Mutating an antibody Fv against SrrA

The starting design was an antibody Fv that sat against the bacterial transcriptional regulatory protein SrrA almost entirely through its heavy chain. All structures and binding outcomes here were computed, and none came from an assay.

Target sequence: MAPATERPTILVVDDSEQTRVMLTGYLEAQNFRVLTAVNGREGLELAQQHRPQLIVMDLVMPEKDGHEALDALAASPDTQEIPVIIISGKGSRLDQVLSYDKGAYFYLEKPFDLKLIVQRARELIPTEEV

Starting design: VH: QVQLVQSGAEVKKPGASVKVSCKASGYTFTGHAMHWVRQAPGQGLEWMGYIPPYNGVTKYNEKFKGKATMTSDTSASTAYMELSSLRSDDTAVYYCARLKNPRRKYFAYWGQGTTVTVSS VL: DIVMTQSPSTLSASVGDRVTITCKASQSISNKLAWYQQKPGKAPKLLISDASTLQSGVPSRFSGSGSGTEFTLTISSLQPDDFATYFCQQYLRYPFTFGQGTKLEIK

Folding the sequences together gives this model.
Amino acid sequence: MAPATERPTILVVDDSEQTRVMLTGYLEAQNFRVLTAVNGREGLELAQQHRPQLIVMDLVMPEKDGHEALDALAASPDTQEIPVIIISGKGSRLDQVLSYDKGAYFYLEKPFDLKLIVQRARELIPTEEV
Amino acid sequence: QVQLVQSGAEVKKPGASVKVSCKASGYTFTGHAMHWVRQAPGQGLEWMGYIPPYNGVTKYNEKFKGKATMTSDTSASTAYMELSSLRSDDTAVYYCARLKNPRRKYFAYWGQGTTVTVSS
Amino acid sequence: DIVMTQSPSTLSASVGDRVTITCKASQSISNKLAWYQQKPGKAPKLLISDASTLQSGVPSRFSGSGSGTEFTLTISSLQPDDFATYFCQQYLRYPFTFGQGTKLEIK
């Protein structure tokens, strides 16, 4: 059995420093532990290493975009169970459908309400095991 | 635990429409897309599409575009599938189903099925 | 679309027999294959995911194997409860597609 509950860890993957700082500040104030990554490759490494309870990930990034990252997360037993929220400045139906096809739980168009991120995180992150 | 309970059997005439419901319980409804699968009498299974309840951005199998319309009501934790312009070859059992999770794309949870019969 | 072909279409067997059902994909699906059992008037029940991973609560006499384009479901010692129709399903990509089914009947 796990010890007393630690703060759930959220991994934020976004190439915008402004977005990473904003999400980190808000989510930490809501009692989450936050890790950040600047691209999909770093995001995959941190997900593998730290096994966060949730990934919030930008779709459009250099080096490895959000769709490529979703495919890679699905390919590993260590990360395939981690829920993913996609955030994006692109709102096309095609991008949303492709994200769901690749296993995203939610797709949120920028700009998004930070309260909605927390609401979705609390819906997706398991509570204490009974 | 996870339960999917569908509306009862329907008998319809050609040209009519029918709306099948699927009430979900035992999980966070907005966190999982609802899928629909049909099984014609004595036939195999055909995937029809899915709807994510939180925003309704639906994907249809091309074979069912224009035939099926998928909707949901988050406040009632219920998904719907409407079949329009019914023909006799729409006679089938229609299942709602949910993947294990969005990352494990096999159907771990099924409704009991709704028989739709289309006859003159 | 990825076409899934099962064989045989119908299989007659006796309690205690070892039976094997084959599913072939029209192109490689890696291990993205599930097996389902369906009894008359009931919804399908998931037996196996990822070609070989047995689901919780499924008896150990069921096993799956294969990768790429050819897959098998094996029941090592058939029980009365096992007479049903079995379907394979690929989930490598949409649209998800199913085999036509194999009806396992009592001999």

Numbering is sequential along each chain. Binder residues are marked heavy or light, and all others belong to the target.

In CDR-H2, heavy Y50, P52 and Y54 gathered around target Y100. Neighbouring target D101 had a hydrogen bond from heavy Y50, a salt bridge with heavy K59 and a contact with light Y94. In CDR-H3, heavy P102 lay against target G103 and Y105, while heavy R104 paired with target E81.

Trial 1. The binder with heavy P52L was a stronger predicted hit than the start and became the reference, the best design so far. Like proline, leucine rested on target Y100, but the surrounding contacts shifted. That tyrosine left heavy Y54 and N55, met heavy A33 and P102, and hydrogen-bonded to heavy H35. Leucine probably helped seat the ring more snugly among the loops.

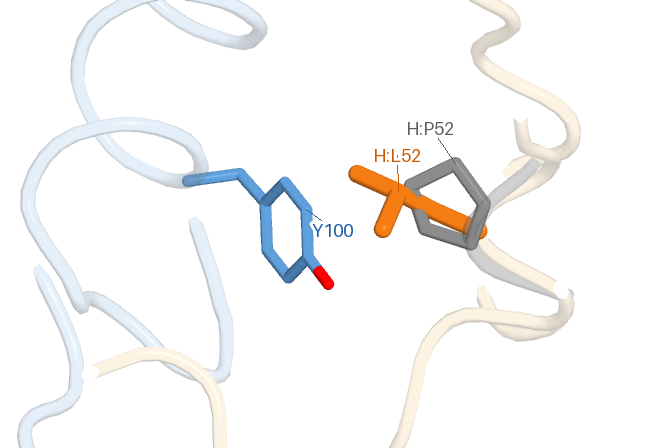
Heavy P52L beside target Y100, with the old side chain gray, the new one orange and the target blue. The close-ups each come from a single predicted structure, whose polar contacts are dashed; the description keeps to bonds found in a majority of the models.

Trial 2. With heavy G56W and P102W, predicted binding deteriorated relative to the reference. Heavy position 56 still only grazed target R93. Heavy W102 reached target P83 and L124 but left Y100, and the hydrogen bonds from heavy H35 and Y54 disappeared. The added bulk may have unsettled the central fit.

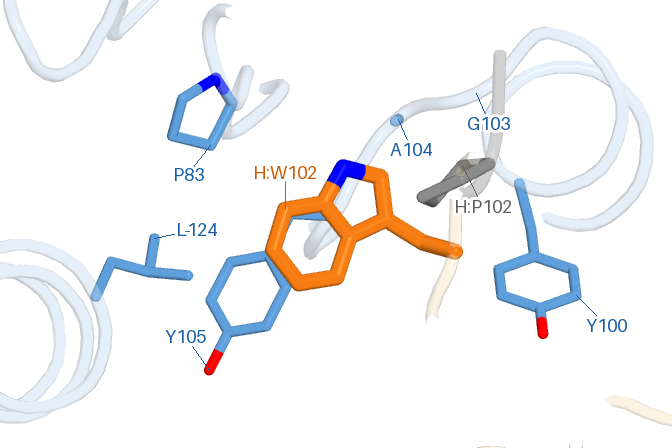
Heavy P102W with target P83, Y100, Y105 and L124.

Trial 3. For heavy Y50L and R103Y, the model expected binding to fall sharply. Heavy Y50 had hydrogen-bonded to target D101, and heavy R103 to the backbone of target Q80 and I82. The variant could not be placed reliably, so its contacts offered no explanation.

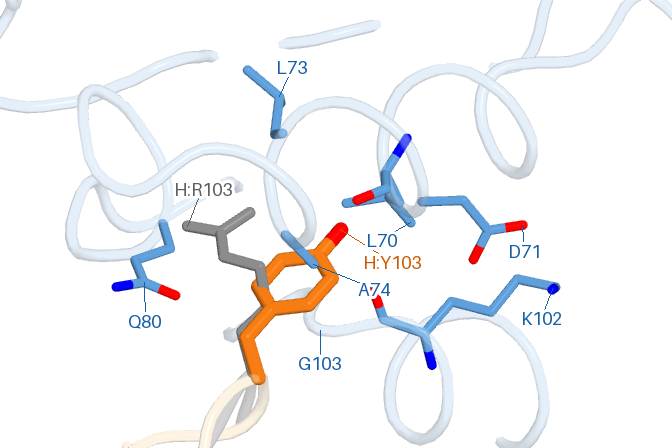
Heavy R103Y, laid onto the earlier design's pose, near target L73, A74, Q80 and G103.

Trial 4. As I read the prediction, heavy A33P with N101D was a large loss for binding. Heavy P33 in CDR-H1 kept little of alanine's contact with target Y100. Heavy position 101 switched its hydrogen bond from target E81 to Y105, and heavy Y54 let go of target F106 and Y107. Proline may have distorted its loop, or aspartate may have suited the acidic neighbourhood poorly.

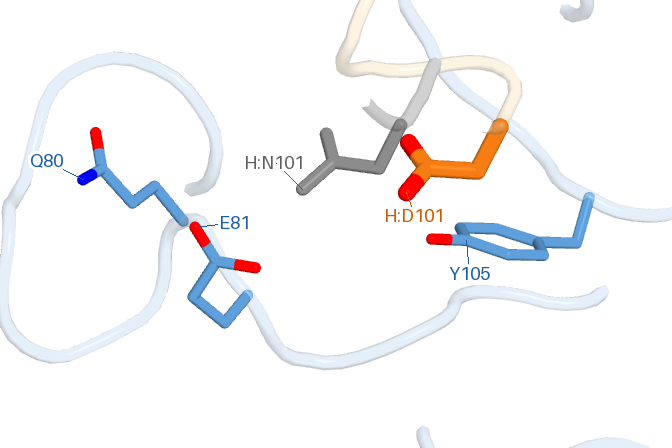
Heavy N101D with target Q80, E81 and Y105.

Trial 5. Computed affinity following heavy T30K and R104E turned out lower. Heavy T30 had hydrogen-bonded to target E123, whereas lysine sat near positive target R120. Heavy R104's salt bridge gave way to a glutamate facing target E81. Repulsion at either site was a plausible cause.

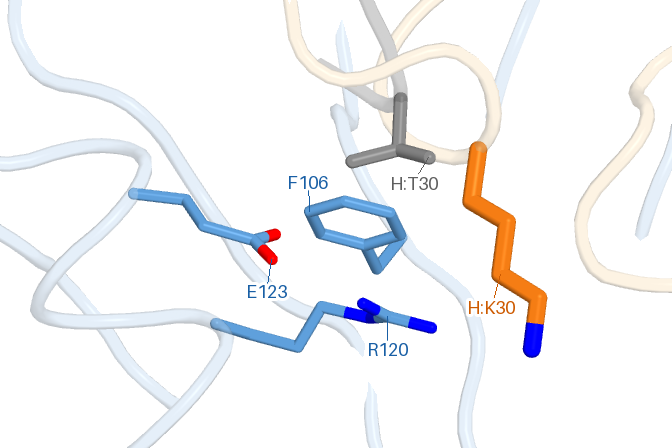
Heavy T30K with target F106, R120 and E123.

Trial 6. Here is what heavy Y54V and R104S did to this binder: they greatly lowered predicted affinity. Valine lost the tyrosine's packing against target F106 and its hydrogen bond to the Y107 backbone. Serine still hydrogen-bonded to target E81 but could not supply a salt bridge. Lost reach and lost charge may both have mattered.

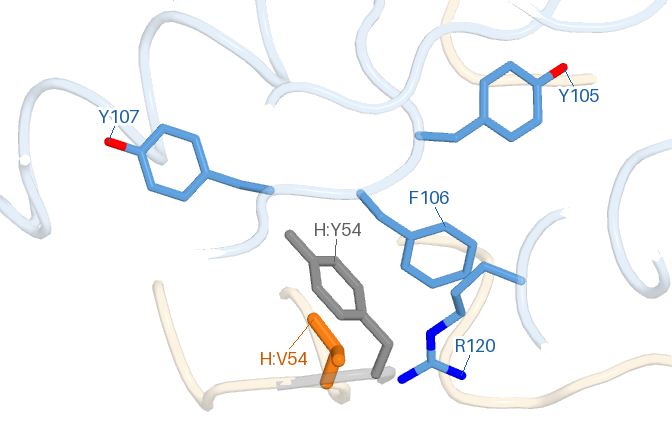
Heavy Y54V with target F106, Y107 and R120.

Trial 7. The binder with heavy P102G was a far weaker predicted hit than the reference. Proline had fitted against target Y100, G103, A104 and Y105, a surface that glycine scarcely brushed. Removing the ring probably cost both packing and loop rigidity.

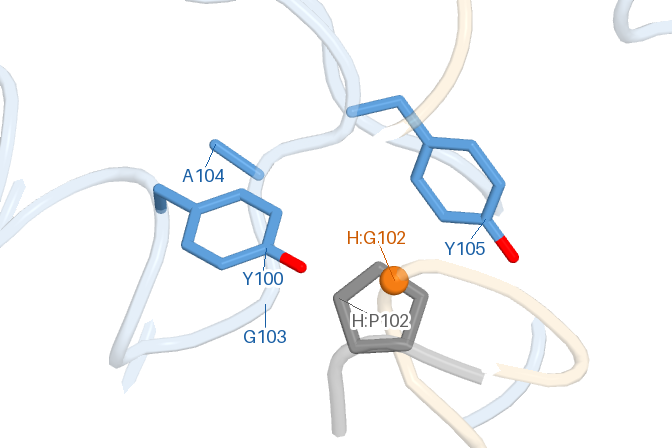
Heavy P102G with target Y100, G103, A104 and Y105.

Trial 8. With heavy L52D and N55Y, modelled binding deteriorated severely. Heavy L52 had leaned on target Y100, and heavy N55 had hydrogen-bonded to target Q96. No dependable structure emerged, so the cost of burying an aspartate against an aromatic ring remained only a possible explanation.

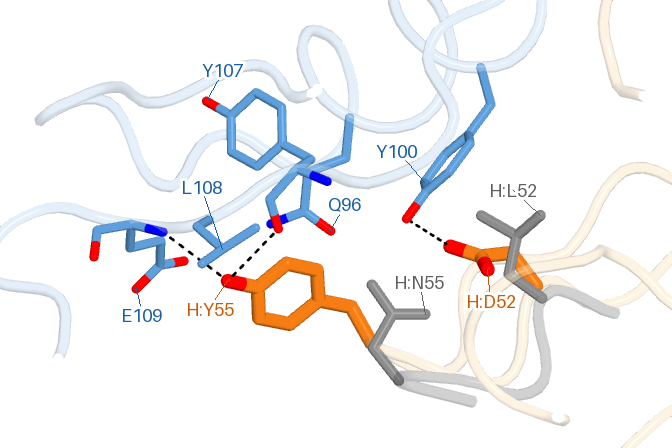
Heavy L52D and N55Y with target Q96, Y100 and Y107.

Trial 9. For heavy P102R, the model expected binding to fall steeply. Arginine touched the same target residues as proline, but heavy H35 lost its hydrogen bond to target Y100, and heavy R103 and K105 lost packing contacts. Together with the glycine and tryptophan variants, this suggested that proline's compact, constrained shape mattered more than simply reaching the surface.

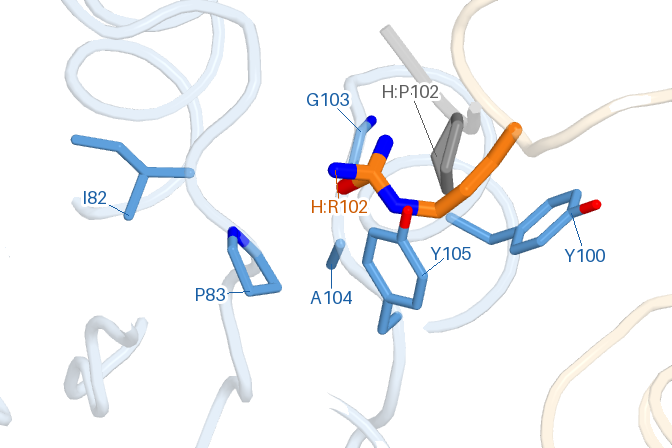
Heavy P102R with target Y100, G103, A104 and Y105.

Trial 10. To my eye, heavy L52V with R103I was a predicted loss for binding. Valine still met target Y100, but heavy A33, H35 and Y50 lost that ring, and heavy N55 regained its earlier hydrogen bond to it. Isoleucine lay against target Q80 without arginine's backbone hydrogen bonds. The arrangement from trial 1 seemed partly undone, although the two mutations' effects could not be separated.

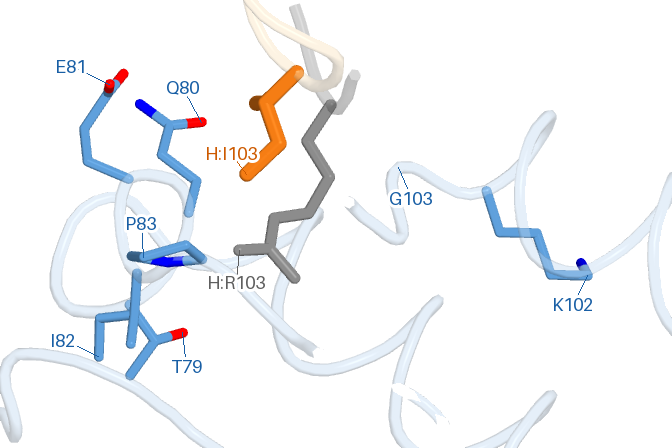
Heavy R103I with target Q80, I82 and G103.

Trial 11. Predicted affinity following heavy Y50F came out lower. Phenylalanine kept the contact with target Y100 but lacked the hydroxyl that had bonded to target D101. This small deletion pointed to the value of that hydrogen bond.

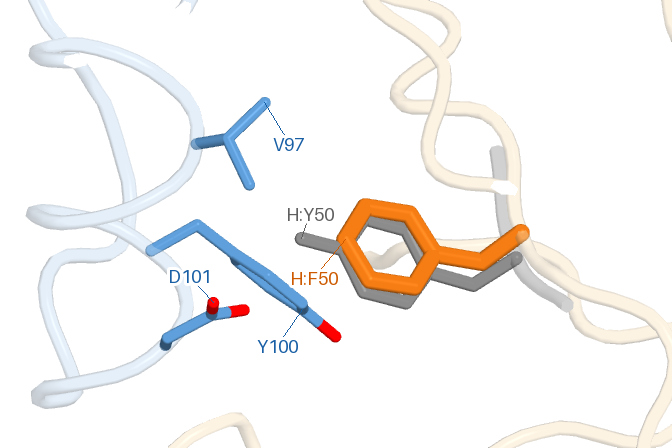
Heavy Y50F with target V97, Y100 and D101.

Trial 12. Here is what heavy P102I and K105Y did: they lowered computed affinity by a wide margin. They replaced the closely fitted proline and a lysine that had hydrogen-bonded to the backbone of target D101. The new complex was too uncertain to interpret, though the outcome agreed with earlier replacements of heavy P102.

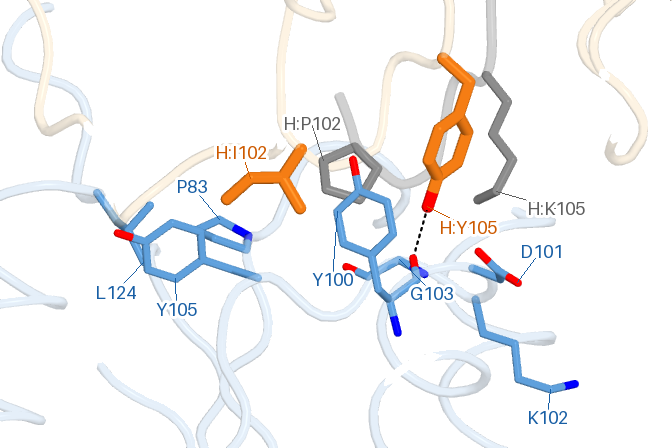
Heavy P102I and K105Y with target Y100, D101, G103 and Y105.

Trial 13. The binder with heavy T30I was predicted to be comparable to the reference, which was kept. Isoleucine gave up the hydrogen bond to target E123 and only skimmed target F106 and R120. That bond appeared dispensable, making its loss an unlikely explanation for trial 5.

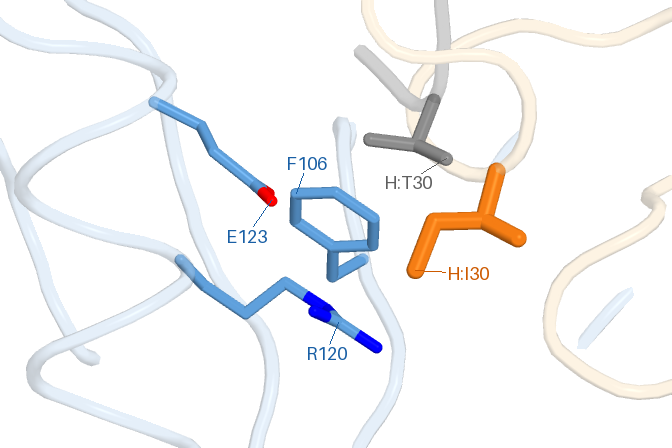
Heavy T30I with target F106, R120 and E123.

Trial 14. With heavy Y50M, predicted binding deteriorated greatly. Methionine still touched target Y100 but made no hydrogen bond to target D101. Since phenylalanine had lost the same bond at a smaller cost, the aromatic ring probably contributed as well as the hydroxyl.

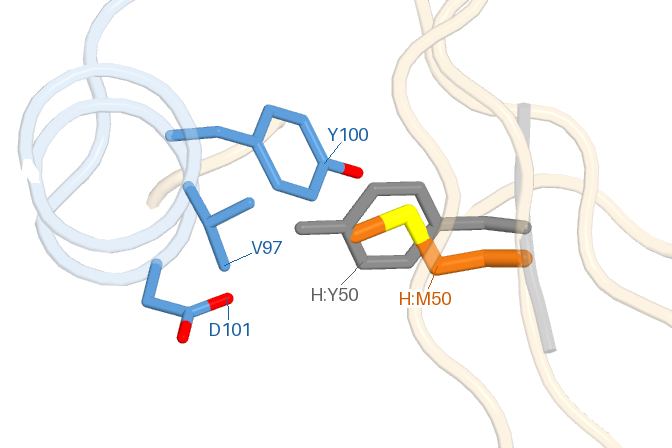
Heavy Y50M with target V97, Y100 and D101.

Trial 15. For heavy N101T and R103A, the model expected binding to rise, and both mutations entered the reference. Threonine dropped the hydrogen bond to target E81 and only lightly touched E81 and Y105. Alanine gave up arginine's packing and its bonds to the backbone of target Q80 and I82. The contacts did not explain the gain, though smaller side chains flanking heavy P102 may have eased the loop's fit.

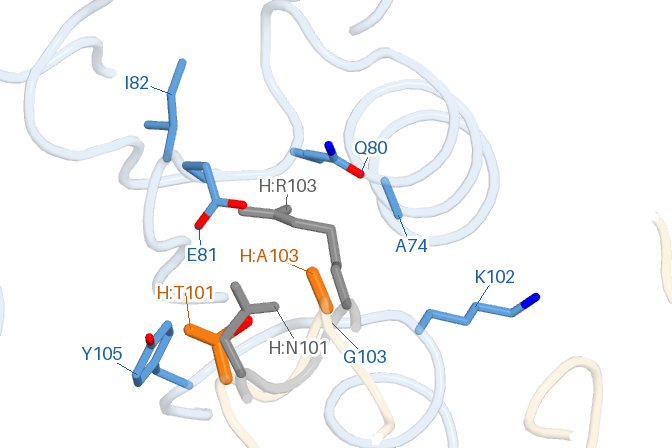
Heavy N101T and R103A with target A74, Q80, E81 and Y105.

Trial 16. The way I saw it, heavy G31V with P53T was a predicted gain for binding, and both were kept. Where glycine had hardly reached the target, heavy V31 nestled against target Y105, F106 and E123. Heavy position 53 made no lasting contact before or after. Elsewhere, heavy K59 gained packing against target D101, and heavy V57 left target Q96. Valine's added surface was a plausible reason, but replacing proline could also have adjusted CDR-H2.

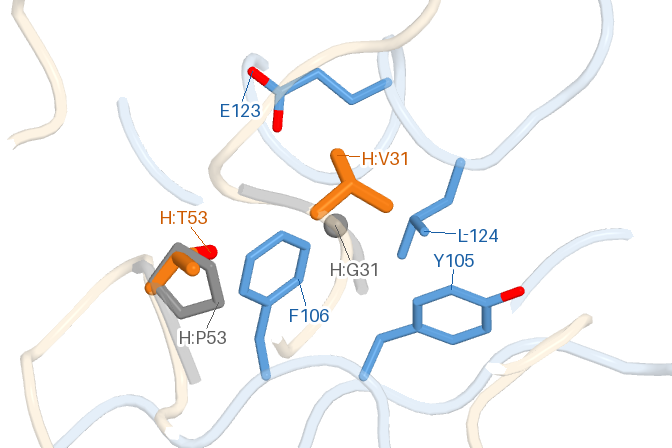
Heavy G31V and P53T with target Y105, F106, E123 and L124.

The best design carried heavy G31V, P52L, P53T, N101T and R103A, with the light chain unchanged. It was predicted to bind far better than the start, and its interface was modelled with confidence.

Final design: VH: QVQLVQSGAEVKKPGASVKVSCKASGYTFTVHAMHWVRQAPGQGLEWMGYILTYNGVTKYNEKFKGKATMTSDTSASTAYMELSSLRSDDTAVYYCARLKTPARKYFAYWGQGTTVTVSS VL: DIVMTQSPSTLSASVGDRVTITCKASQSISNKLAWYQQKPGKAPKLLISDASTLQSGVPSRFSGSGSGTEFTLTISSLQPDDFATYFCQQYLRYPFTFGQGTKLEIK

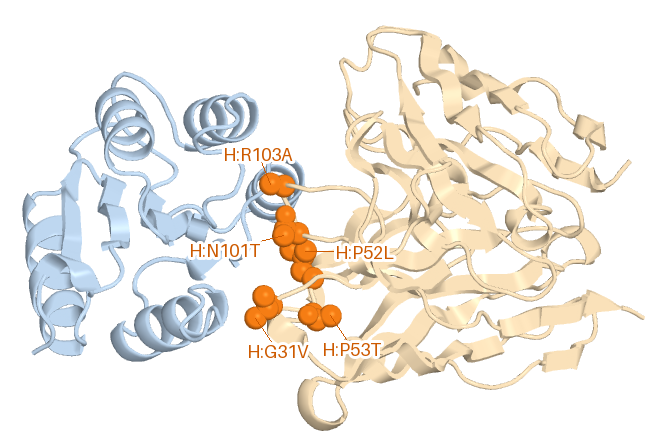
The final complex, with the target pale blue, the binder pale orange and the side chains that differ from the start as orange spheres.

The predictions favored a binder built around target Y100 and D101. They preferred leucine at heavy 52 and tyrosine at heavy 50, with both ring and hydroxyl, while heavy A33 and H35 completed the seat for target Y100. At heavy 102, they favored compact, rigid proline over every replacement tried.

Evidence from paired mutations was less direct. It supported a small hydrophobic side chain at heavy 31, threonine at heavy 53, a tyrosine at heavy 54 reaching target F106 and Y107, small neutral residues at heavy 101 and 103, and a positive charge at heavy 104 facing target E81. The predictions argued against placing like charges beside target E81 or R120, and against loosening the enclosure of target Y100.